The target was an XRE family transcriptional regulator from Bacteroidales.

Target sequence: MNQIFIGKSIEYELRNQERSVVWLARKLNCNRTNIYKIFNRSTIDTELLLRISNVLQRNFFEEYINRLDFTKEADA

Starting antibody Fv, numbered sequentially along each chain: VH: QVQLVQSGAEVKKPGASVKVSCKASGYTLTNSVIHWVRQAPGQGLEWMGRINVKYDLTKYAPRLQDRVTMTRDTSTSTVYMELSSLRSEDTAVYYCARFEPPSESYWGQGTTVTVSS VL: DVVMTQSPLSLPVTLGQPASISCKSSQSLEDEDGWIFLNWFQQRPGQSPRRLIYWVDIRASGVPDRFSGSGSGTDFTLKISRVEAEDVGVYYCMQDGADSSTFGQGTRLEIK

The two are predicted to dock like this:
């Protein structure tokens, strides 16, 4: 199964919007160090993911939704 | 569902311009980066440029930047690629594509542009 | 301007055998955080390209697990563990740069 690396997705989107780390830090009300920590995370909590998704106007939850699998039965 | 539909084939003379359209359905175009990629007969893929539709931000391949312009019309969910001062070497299939990771990728059907005297 | 060089350019393979395609960049693809935005595409005969691998080693949705990517710095590899008839086509690497992107010249995979 492919691992989601959500921090890479966020950094990539920031680059594509041509926005700086400083701009994102200001929008999230944190410092640059916190943004670089986010970029290095494979997972973040859902509240933070929602805030970032709204700031960048990008649905980052899409990666998780695309990996949902309802075709298996739970093991006994 | 994202679907990219391109305008039809074109035949042009050297020195003319061509403008290829790429129409998308769904909200993803307004939050998408659309790439233009061409492929000459029997040749490989060549990246021409990209446009961030929401912010109207463009990047062009250095070799083409003097001749290529990419634009968007958000009211019709359409992006355009215009190539000027056409040469026979510009004969190719032109694709628009959305393949920005981690999102799902989609390619248009391709538009054949033939430049001949 | 980043040049992407693939080898081999033609790759005849026996069904069920592994295949390996190399892609080299003219400069390191690592960004300031050490990340690499390198993609692999497949183009079957008569079709539009499709994405197989993104960001070096992440398979796109719907791509069989017999496809894998690896590499760092300037050297990257696409592997197919067991070639199937449907894998016939041309394979391209693409570096995804902040200012421009570049495809490799392509590797034609065929069944012998």
């Amino acid at each position: 199964m492919n691992q989601i690396f959500i921090g890479k997705s966020i950094e990539y989107e920031l680059r594509n919007q041509e926005r700086s780390v400083v701009w994102l830090a200001r929008k999230l009300n944190c410092n640059r160090t916190n943004i670089y920590k986010i970029f290095n995370r494979s997972t973040i909590d859902t509240e933070l993911l929602l805030r970032i998704s709204n700031v960048l106007q990008r649905n980052f939850f899409e990666e998780y939704i695309n990996r949902l699998d309802f075709t298996k039965e739970a093991d006994a | 569902q994202v679907q990219l539909v391109q305008s039809g084939a074109e035949v042009k003379k050297p020195g003319a311009s061509v403008k290829v359209s790429c129409k998308a359905s769904g909200y993803t175009l307004t939050n998408s980066v659309i790439h233009w990629v061409r492929q000459a007969p029997g040749q490989g893929l060549e990246w021409m440029g990209r446009i961030n539709v929401k912010y109207d931000l463009t990047k062009y391949a250095p070799r083409l930047q003097d001749r290529v312009t990419m634009t968007r019309d958000t009211s019709t969910s359409t992006v355009y690629m215009e190539l000027s001062s056409l040469r026979s070497e510009d004969t190719a299939v032109y694709y628009c594509a959305r393949f920005e990771p981690p999102s799902e990728s989609y390619w248009g059907q391709g538009t054949t542009v033939t430049v001949s005297s | 301007d980043v040049v992407m060089t693939q080898s081999p350019l033609s790759l005849p393979v026996t069904l069920g055998q592994p295949a390996s395609i190399s892609c080299k960049s003219s400069q390191s693809l690592e960004d300031e955080d050490g990340w690499i935005f390198l993609n692999w595409f497949q183009q079957r005969p008569g079709q539009s390209p499709r994405r197989l691998i993104y960001w070096v080693d992440i398979r796109a949705s719907g791509v069989p697990d017999r496809f894998s990517g690896s590499g760092s710095g300037t050297d990257f590899t696409l592997k197919i563990s067991r070639v199937e008839a449907e894998d016939v086509g041309v394979y391209y690497c693409m570096q995804d740069g902040a200012d421009s992107s570049t495809f490799g010249q392509g590797t034609r995979l065929e069944i012998k």

All structures and binding effects here were predicted, not measured, and experiments might tell a different story.

The first step combined light-chain p.Trp55Tyr and p.Gly97Trp, and predicted affinity was far lower. In the starting design, our initial baseline, Trp55 of CDR-L2 lay against target Lys8, Ser9 and Tyr12, while Gly97 of CDR-L3 only grazed target Arg15. Tyrosine may have covered too little of that helix, or a tryptophan may have been too bulky for the glycine's place. The variant could not be positioned reliably, however, and neither edit could be blamed individually. Both were dropped.

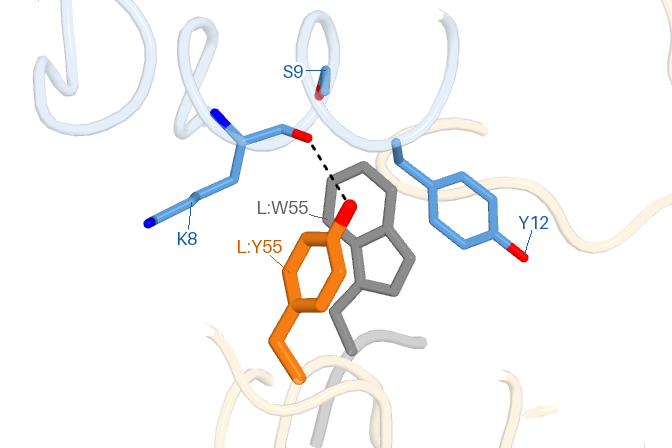
Light-chain p.Trp55Tyr, with the old side chain in gray, the new one in orange, and target Lys8, Ser9 and Tyr12 in blue. These views use one predicted model apiece and draw its polar contacts as dashes; the description keeps to bonds found in a majority of the models.

Heavy-chain p.Glu100Ile together with light-chain p.Asp96Lys made a far poorer predicted binder. Glu100 in CDR-H3 had hydrogen-bonded to target Tyr12 and Asn16. Asp96 in CDR-L3 had packed against and hydrogen-bonded to the same tyrosine, while holding target Arg15 through a salt bridge and a backbone hydrogen bond. No trustworthy arrangement emerged for the variant. Isoleucine cannot hydrogen-bond through its side chain, and lysine would bring positive charge toward an arginine, so either edit could have contributed. The baseline stood.

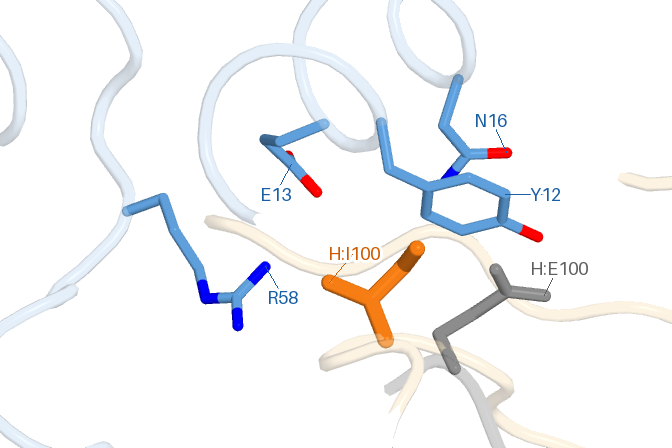
Heavy-chain p.Glu100Ile with target Tyr12, Glu13, Asn16 and Arg58.

Light-chain p.Asp96Tyr, on its own, was computed to be strongly unfavorable and was discarded. Again the complex was too uncertain to read new contacts from, but this time the loss belonged to a single position. I would infer that a large, neutral ring was a poor substitute for a compact acidic group beside target Tyr12 and Arg15.

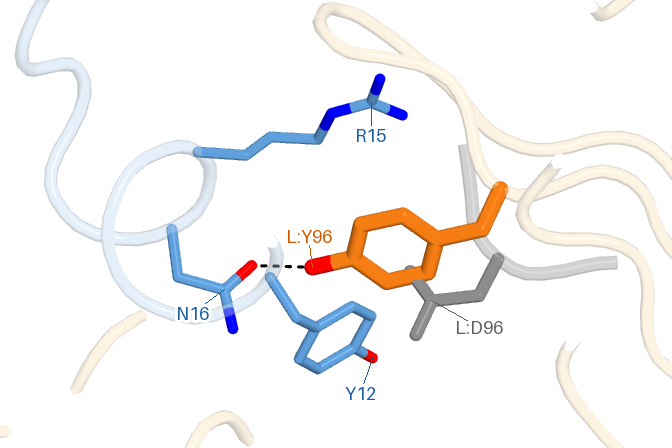
Light-chain p.Asp96Tyr with target Tyr12, Arg15 and Asn16.

With light-chain p.Asp31Thr, predicted affinity was about the same. Asp31 in CDR-L1 had placed its negative charge close to target Glu11, and threonine removed that charge but hardly reached the glutamate. Nearby, light-chain Trp35 gained a hydrogen bond to the backbone of target Phe39 and lost its packing against Glu11, while heavy-chain Glu100 lost its hydrogen bond to target Tyr12. Gains and losses may have cancelled, and the edit was not kept at this step.

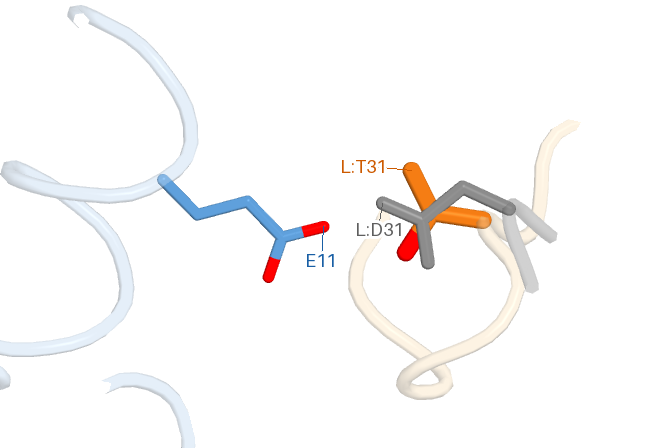
Light-chain p.Asp31Thr beside target Glu11.

Heavy-chain p.Pro102Tyr gave a better predicted binder. The CDR-H3 proline had rested against target Ser9 and Glu63. Tyrosine kept the Glu63 contact, reached target Ile4 and hydrogen-bonded to the backbone of Phe5, so a longer aromatic side chain with a polar tip seemed to suit this spot. Elsewhere, heavy-chain Lys54 came against target Gln57, and light-chain Phe37 against target Lys8. These gains apparently outweighed losing the salt bridge from heavy-chain Lys59 to target Glu18 and the contacts of heavy-chain Glu100 with target Tyr12. The variant became the baseline.

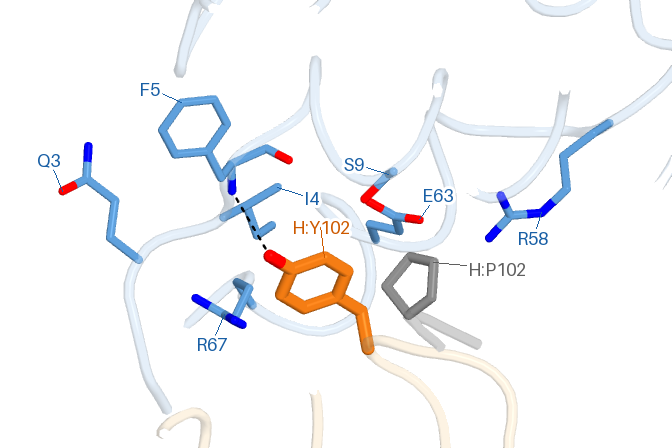
Heavy-chain p.Pro102Tyr among target residues including Ile4, Phe5, Ser9 and Glu63.

Next came light-chain p.Asp33Ser, and predicted affinity was higher. This CDR-L1 aspartate had pressed against target Glu11 and Phe39, putting carboxylate next to carboxylate. Serine instead hydrogen-bonded to Glu11, plausibly turning a repulsive encounter into a compatible one. Light-chain Trp35 also picked up a hydrogen bond to the Phe39 backbone, although heavy-chain Lys54 no longer packed against target Gln57. Ser33 was carried forward alongside heavy-chain Tyr102.

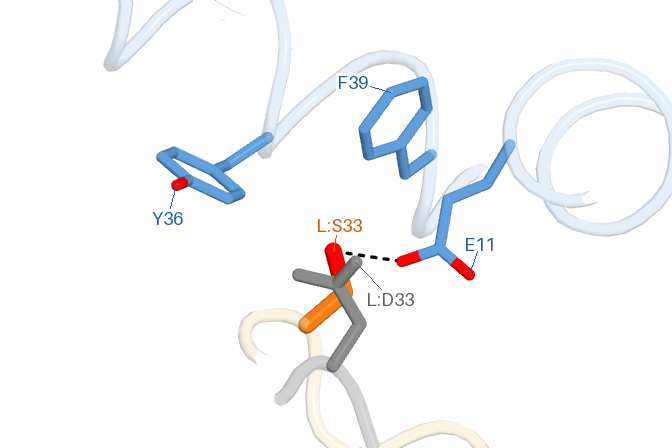
Light-chain p.Asp33Ser with target Glu11, Tyr36 and Phe39.

The pairing of light-chain p.Asp31Thr and p.Trp35Asn was computed to be favorable. Where Asp31 had presented a like charge to target Glu11, Thr31 now packed against it and formed a hydrogen bond. Asn35 gave up the tryptophan's packing against target Phe5 and Glu11, kept the Lys8 contact and the bond to the Phe39 backbone, and added its own hydrogen bond to Glu11. Heavy-chain Tyr102 gained a hydrogen bond to target Ser9, and new packing joined heavy-chain Lys59 to target Glu18 and light-chain Ser33 to target Phe39.

CDR-L1 thus surrounded the glutamate with neutral hydrogen-bond donors, a likely reason for the gain. Thr31 alone had made little difference, but on an earlier baseline, so the credit could not be divided. Both edits entered the baseline.

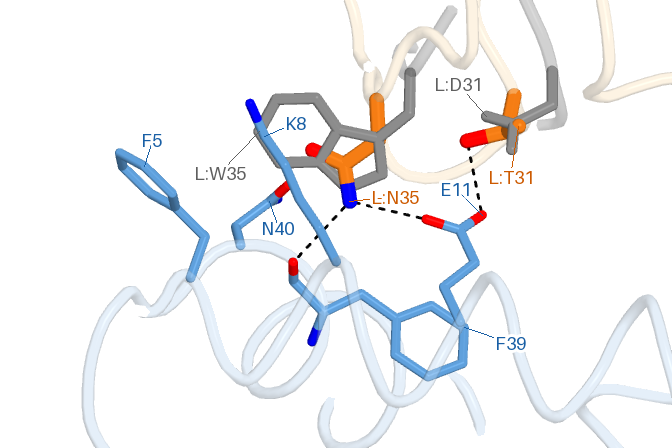
Light-chain p.Trp35Asn and p.Asp31Thr with target Phe5, Lys8, Glu11, Phe39 and Asn40.

Light-chain p.Ile58Asn left predicted affinity essentially unchanged. The CDR-L2 isoleucine had touched target Asn2 and Phe5, whereas asparagine retained only Asn2. Light-chain Tyr54 gained a hydrogen bond to that same target residue, and heavy-chain Leu57 and Lys59 stopped packing against target Glu18. A hydrophobic side chain did not appear essential here, but the baseline kept Ile58.

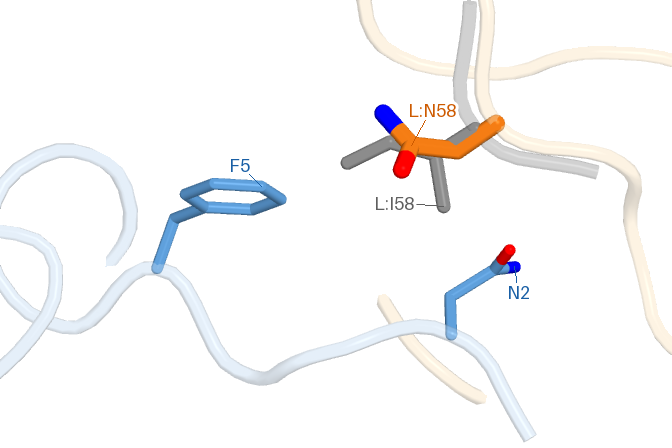
Light-chain p.Ile58Asn near target Asn2 and Phe5.

Light-chain p.Asp96Glu was computed to be roughly neutral. Glutamate preserved the packing and hydrogen bond with target Tyr12 and the backbone hydrogen bond to Arg15, but not the salt bridge. Meanwhile light-chain Phe37 settled against Arg15, and heavy-chain Arg50 no longer held its like charge near that arginine. Set beside the tyrosine variant, this suggested that an acidic side chain fitting against Tyr12 mattered more than the particular salt bridge. Asp96 stayed.

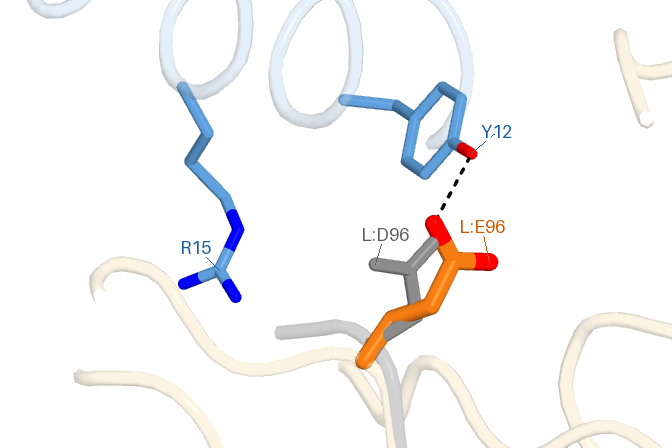
Light-chain p.Asp96Glu with target Tyr12 and Arg15.

Heavy-chain p.Arg50Asp and p.Tyr102Lys together produced a far poorer predicted binder. Arg50 in CDR-H2 had packed against target Arg15 despite their shared charge, and the shorter aspartate found no lasting contact. Lys102 still touched target Glu63 but lacked the tyrosine's Ile4 packing and its hydrogen bonds to Ser9 and the Phe5 backbone. Heavy-chain Lys59 also let go of target Glu18, and heavy-chain Tyr55 lost its bond to the backbone of target Leu56. Charges that looked complementary apparently could not make up for the lost fit, although each edit's share was unresolved. Neither was kept.

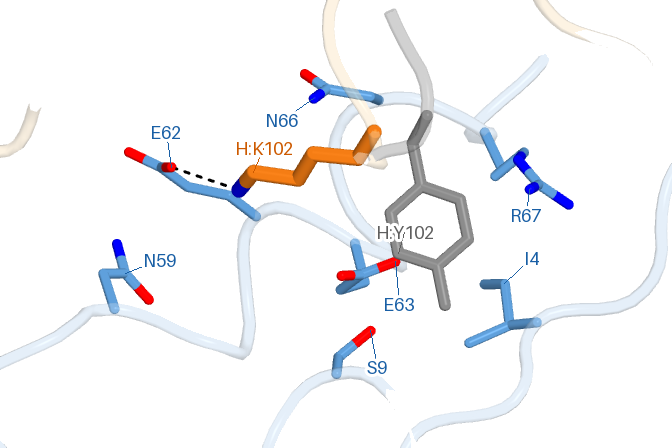
Heavy-chain p.Tyr102Lys among target residues including Ile4, Ser9, Glu62 and Glu63.

After light-chain p.Ala60Ser, predicted affinity stayed about level with the baseline. Neither alanine nor serine at this CDR-L2 position made a persistent contact with the target, so the added hydroxyl presumably had nothing to engage. Alanine was retained.

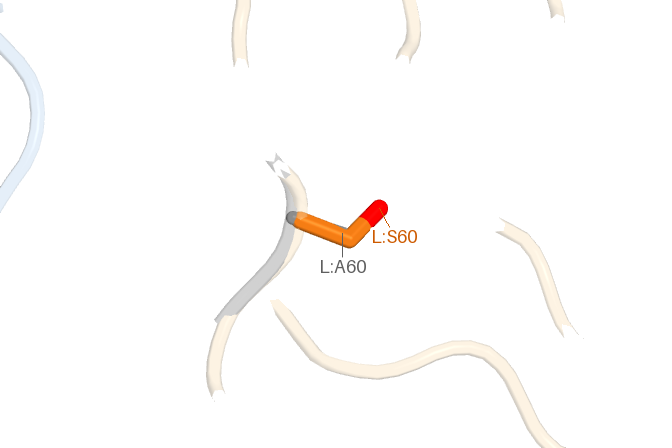
Light-chain p.Ala60Ser, with no target residue close enough to be drawn.

Light-chain p.Ser33Gly yielded a comparable predicted binder. Ser33 had hydrogen-bonded to target Glu11, leaned on Tyr36 and Phe39, and bonded through its backbone to Asn40. Glycine lost the packing but engaged both Glu11 and Asn40 through its backbone, while light-chain Glu32 lost its hydrogen bond to Tyr36. The serine hydroxyl therefore looked dispensable, implying that the earlier gain came mainly from removing the aspartate. Serine remained in the baseline.

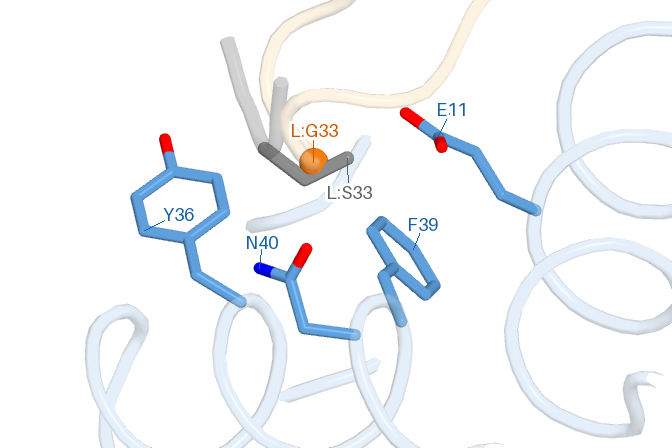
Light-chain p.Ser33Gly with target Glu11, Tyr36, Phe39 and Asn40.

Heavy-chain p.Tyr55Phe made little difference to predicted affinity. Without its hydroxyl, this CDR-H2 ring lost the hydrogen bonds to target Gln17 and the Leu56 backbone but still lay against Gln17. Around target Glu18, heavy-chain Arg50 gained a salt bridge, light-chain Asp99 brought a like charge close, and heavy-chain Lys59 lost its packing. Either the ring supplied most of this residue's contribution, or the rearrangement compensated. The edit was not adopted.

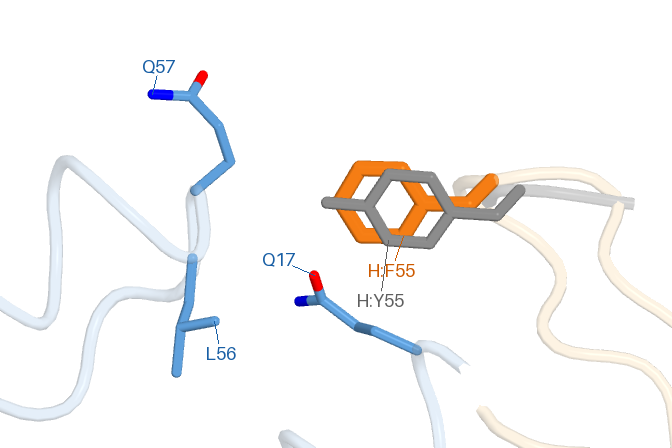
Heavy-chain p.Tyr55Phe with target Gln17, Leu56 and Gln57.

Combining heavy-chain p.Asn52Gly with light-chain p.Glu32Lys was computed to be about neutral. Asn52 in CDR-H2 had hydrogen-bonded to the backbone of target Asn16, and glycine offered no stable replacement. In CDR-L1, Lys32 kept the glutamate's packing against target Tyr36 without its hydrogen bond. Heavy-chain Tyr55 also lost its bond to the target Leu56 backbone. The contacts did not explain why these losses cost so little, and the baseline was unchanged.

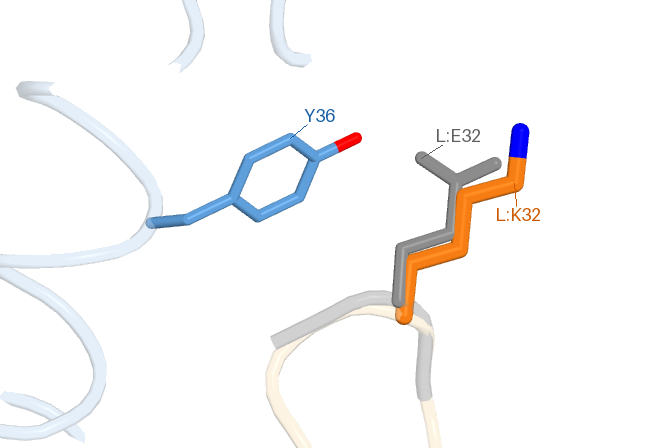
Light-chain p.Glu32Lys beside target Tyr36.

For light-chain p.Glu32Ile, predicted affinity was much the same as the baseline's. Isoleucine rested against target Tyr36 as glutamate had, but could not hydrogen-bond to it. Nonpolar contact with the tyrosine seemed sufficient, though it brought no advantage, and the edit was set aside.

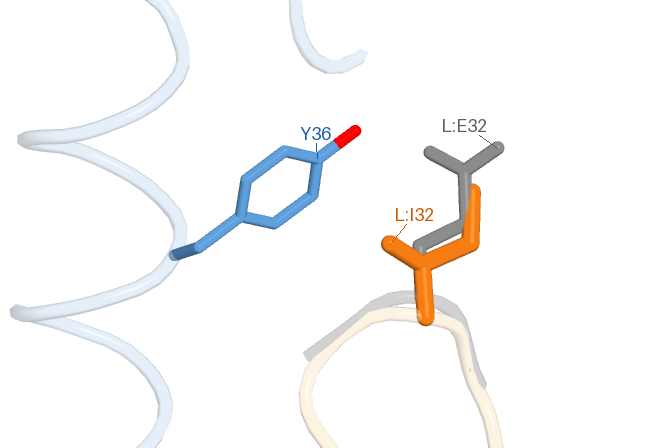
Light-chain p.Glu32Ile next to target Tyr36.

Light-chain p.Glu32Phe gave neither a better nor a poorer predicted binder. Phenylalanine likewise kept the packing against target Tyr36 and lost the hydrogen bond, while heavy-chain Leu57 and Lys59 lost their packing against target Glu18. With acidic, aliphatic and aromatic residues faring alike, this position appeared permissive. Glu32 stayed in place.

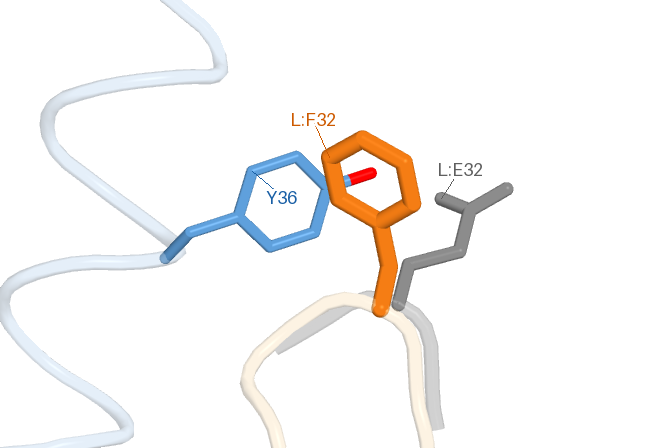
Light-chain p.Glu32Phe alongside target Tyr36.

Light-chain p.Ala60Asp left predicted affinity about the same. Like alanine, aspartate made no lasting contact with the target, which probably explained why the added charge mattered so little. Elsewhere, light-chain Glu32 gained a salt bridge with target Arg32, heavy-chain Tyr102 lost its hydrogen bond to target Ser9, and light-chain Ile58 slipped off target Phe5. The edit was not carried forward.

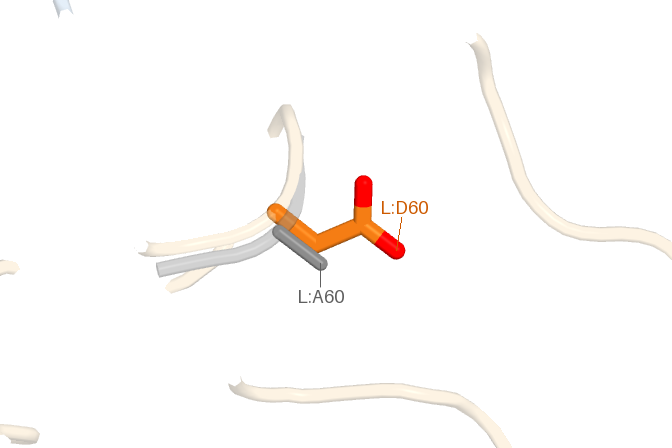
Light-chain p.Ala60Asp, with no target residue near enough to be shown.

Light-chain p.Ser33Asp, a return to the starting residue, was computed to be unfavorable. Aspartate packed against target Glu11, Tyr36 and Phe39, but forfeited the hydrogen bonds to Glu11 and Asn40 and put negative charge back beside the glutamate. Packing also disappeared between light-chain Glu32 and target Tyr36, and between heavy-chain Lys59 and target Glu18. Since glycine had been tolerated and aspartate had now trailed serine in two backgrounds, charge repulsion was the most consistent explanation. The baseline kept serine.

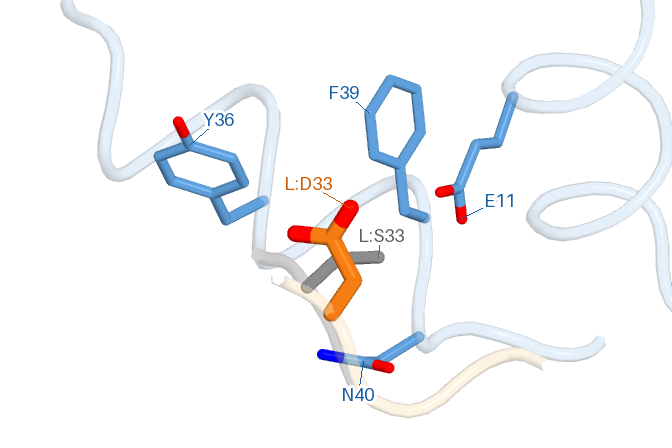
Light-chain p.Ser33Asp with target Glu11, Tyr36, Phe39 and Asn40.

The best design of the series carried heavy-chain p.Pro102Tyr and light-chain p.Asp31Thr, p.Asp33Ser and p.Trp35Asn. It was a far better predicted binder than the start, with a confidently modelled interface.

Its sequence: VH: QVQLVQSGAEVKKPGASVKVSCKASGYTLTNSVIHWVRQAPGQGLEWMGRINVKYDLTKYAPRLQDRVTMTRDTSTSTVYMELSSLRSEDTAVYYCARFEPYSESYWGQGTTVTVSS VL: DVVMTQSPLSLPVTLGQPASISCKSSQSLETESGNIFLNWFQQRPGQSPRRLIYWVDIRASGVPDRFSGSGSGTDFTLKISRVEAEDVGVYYCMQDGADSSTFGQGTRLEIK

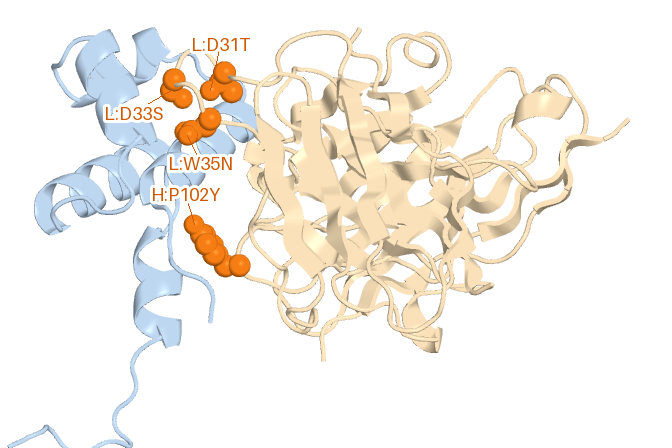
The whole final complex, with the target in pale blue, the binder in pale orange and side chains that differ from the start as orange spheres.

Taken together, the predictions favored small, neutral, polar residues at light-chain positions 31, 33 and 35 around target Glu11, with glycine also acceptable at 33. They favored tyrosine at heavy-chain 102, where it met target Ile4, Phe5, Ser9 and Glu63, and aspartate or glutamate at light-chain 96 against target Tyr12 and Arg15. Either aromatic ring tried at heavy-chain 55 served against target Gln17, and light-chain 32, 58 and 60 tolerated the substitutions tested. The predictions argued against aspartate at light-chain 33 and a bulky ring at light-chain 96. Light-chain Trp55 and Gly97 and heavy-chain Arg50 and Glu100 also looked safest left alone, although that caution rested only on paired edits.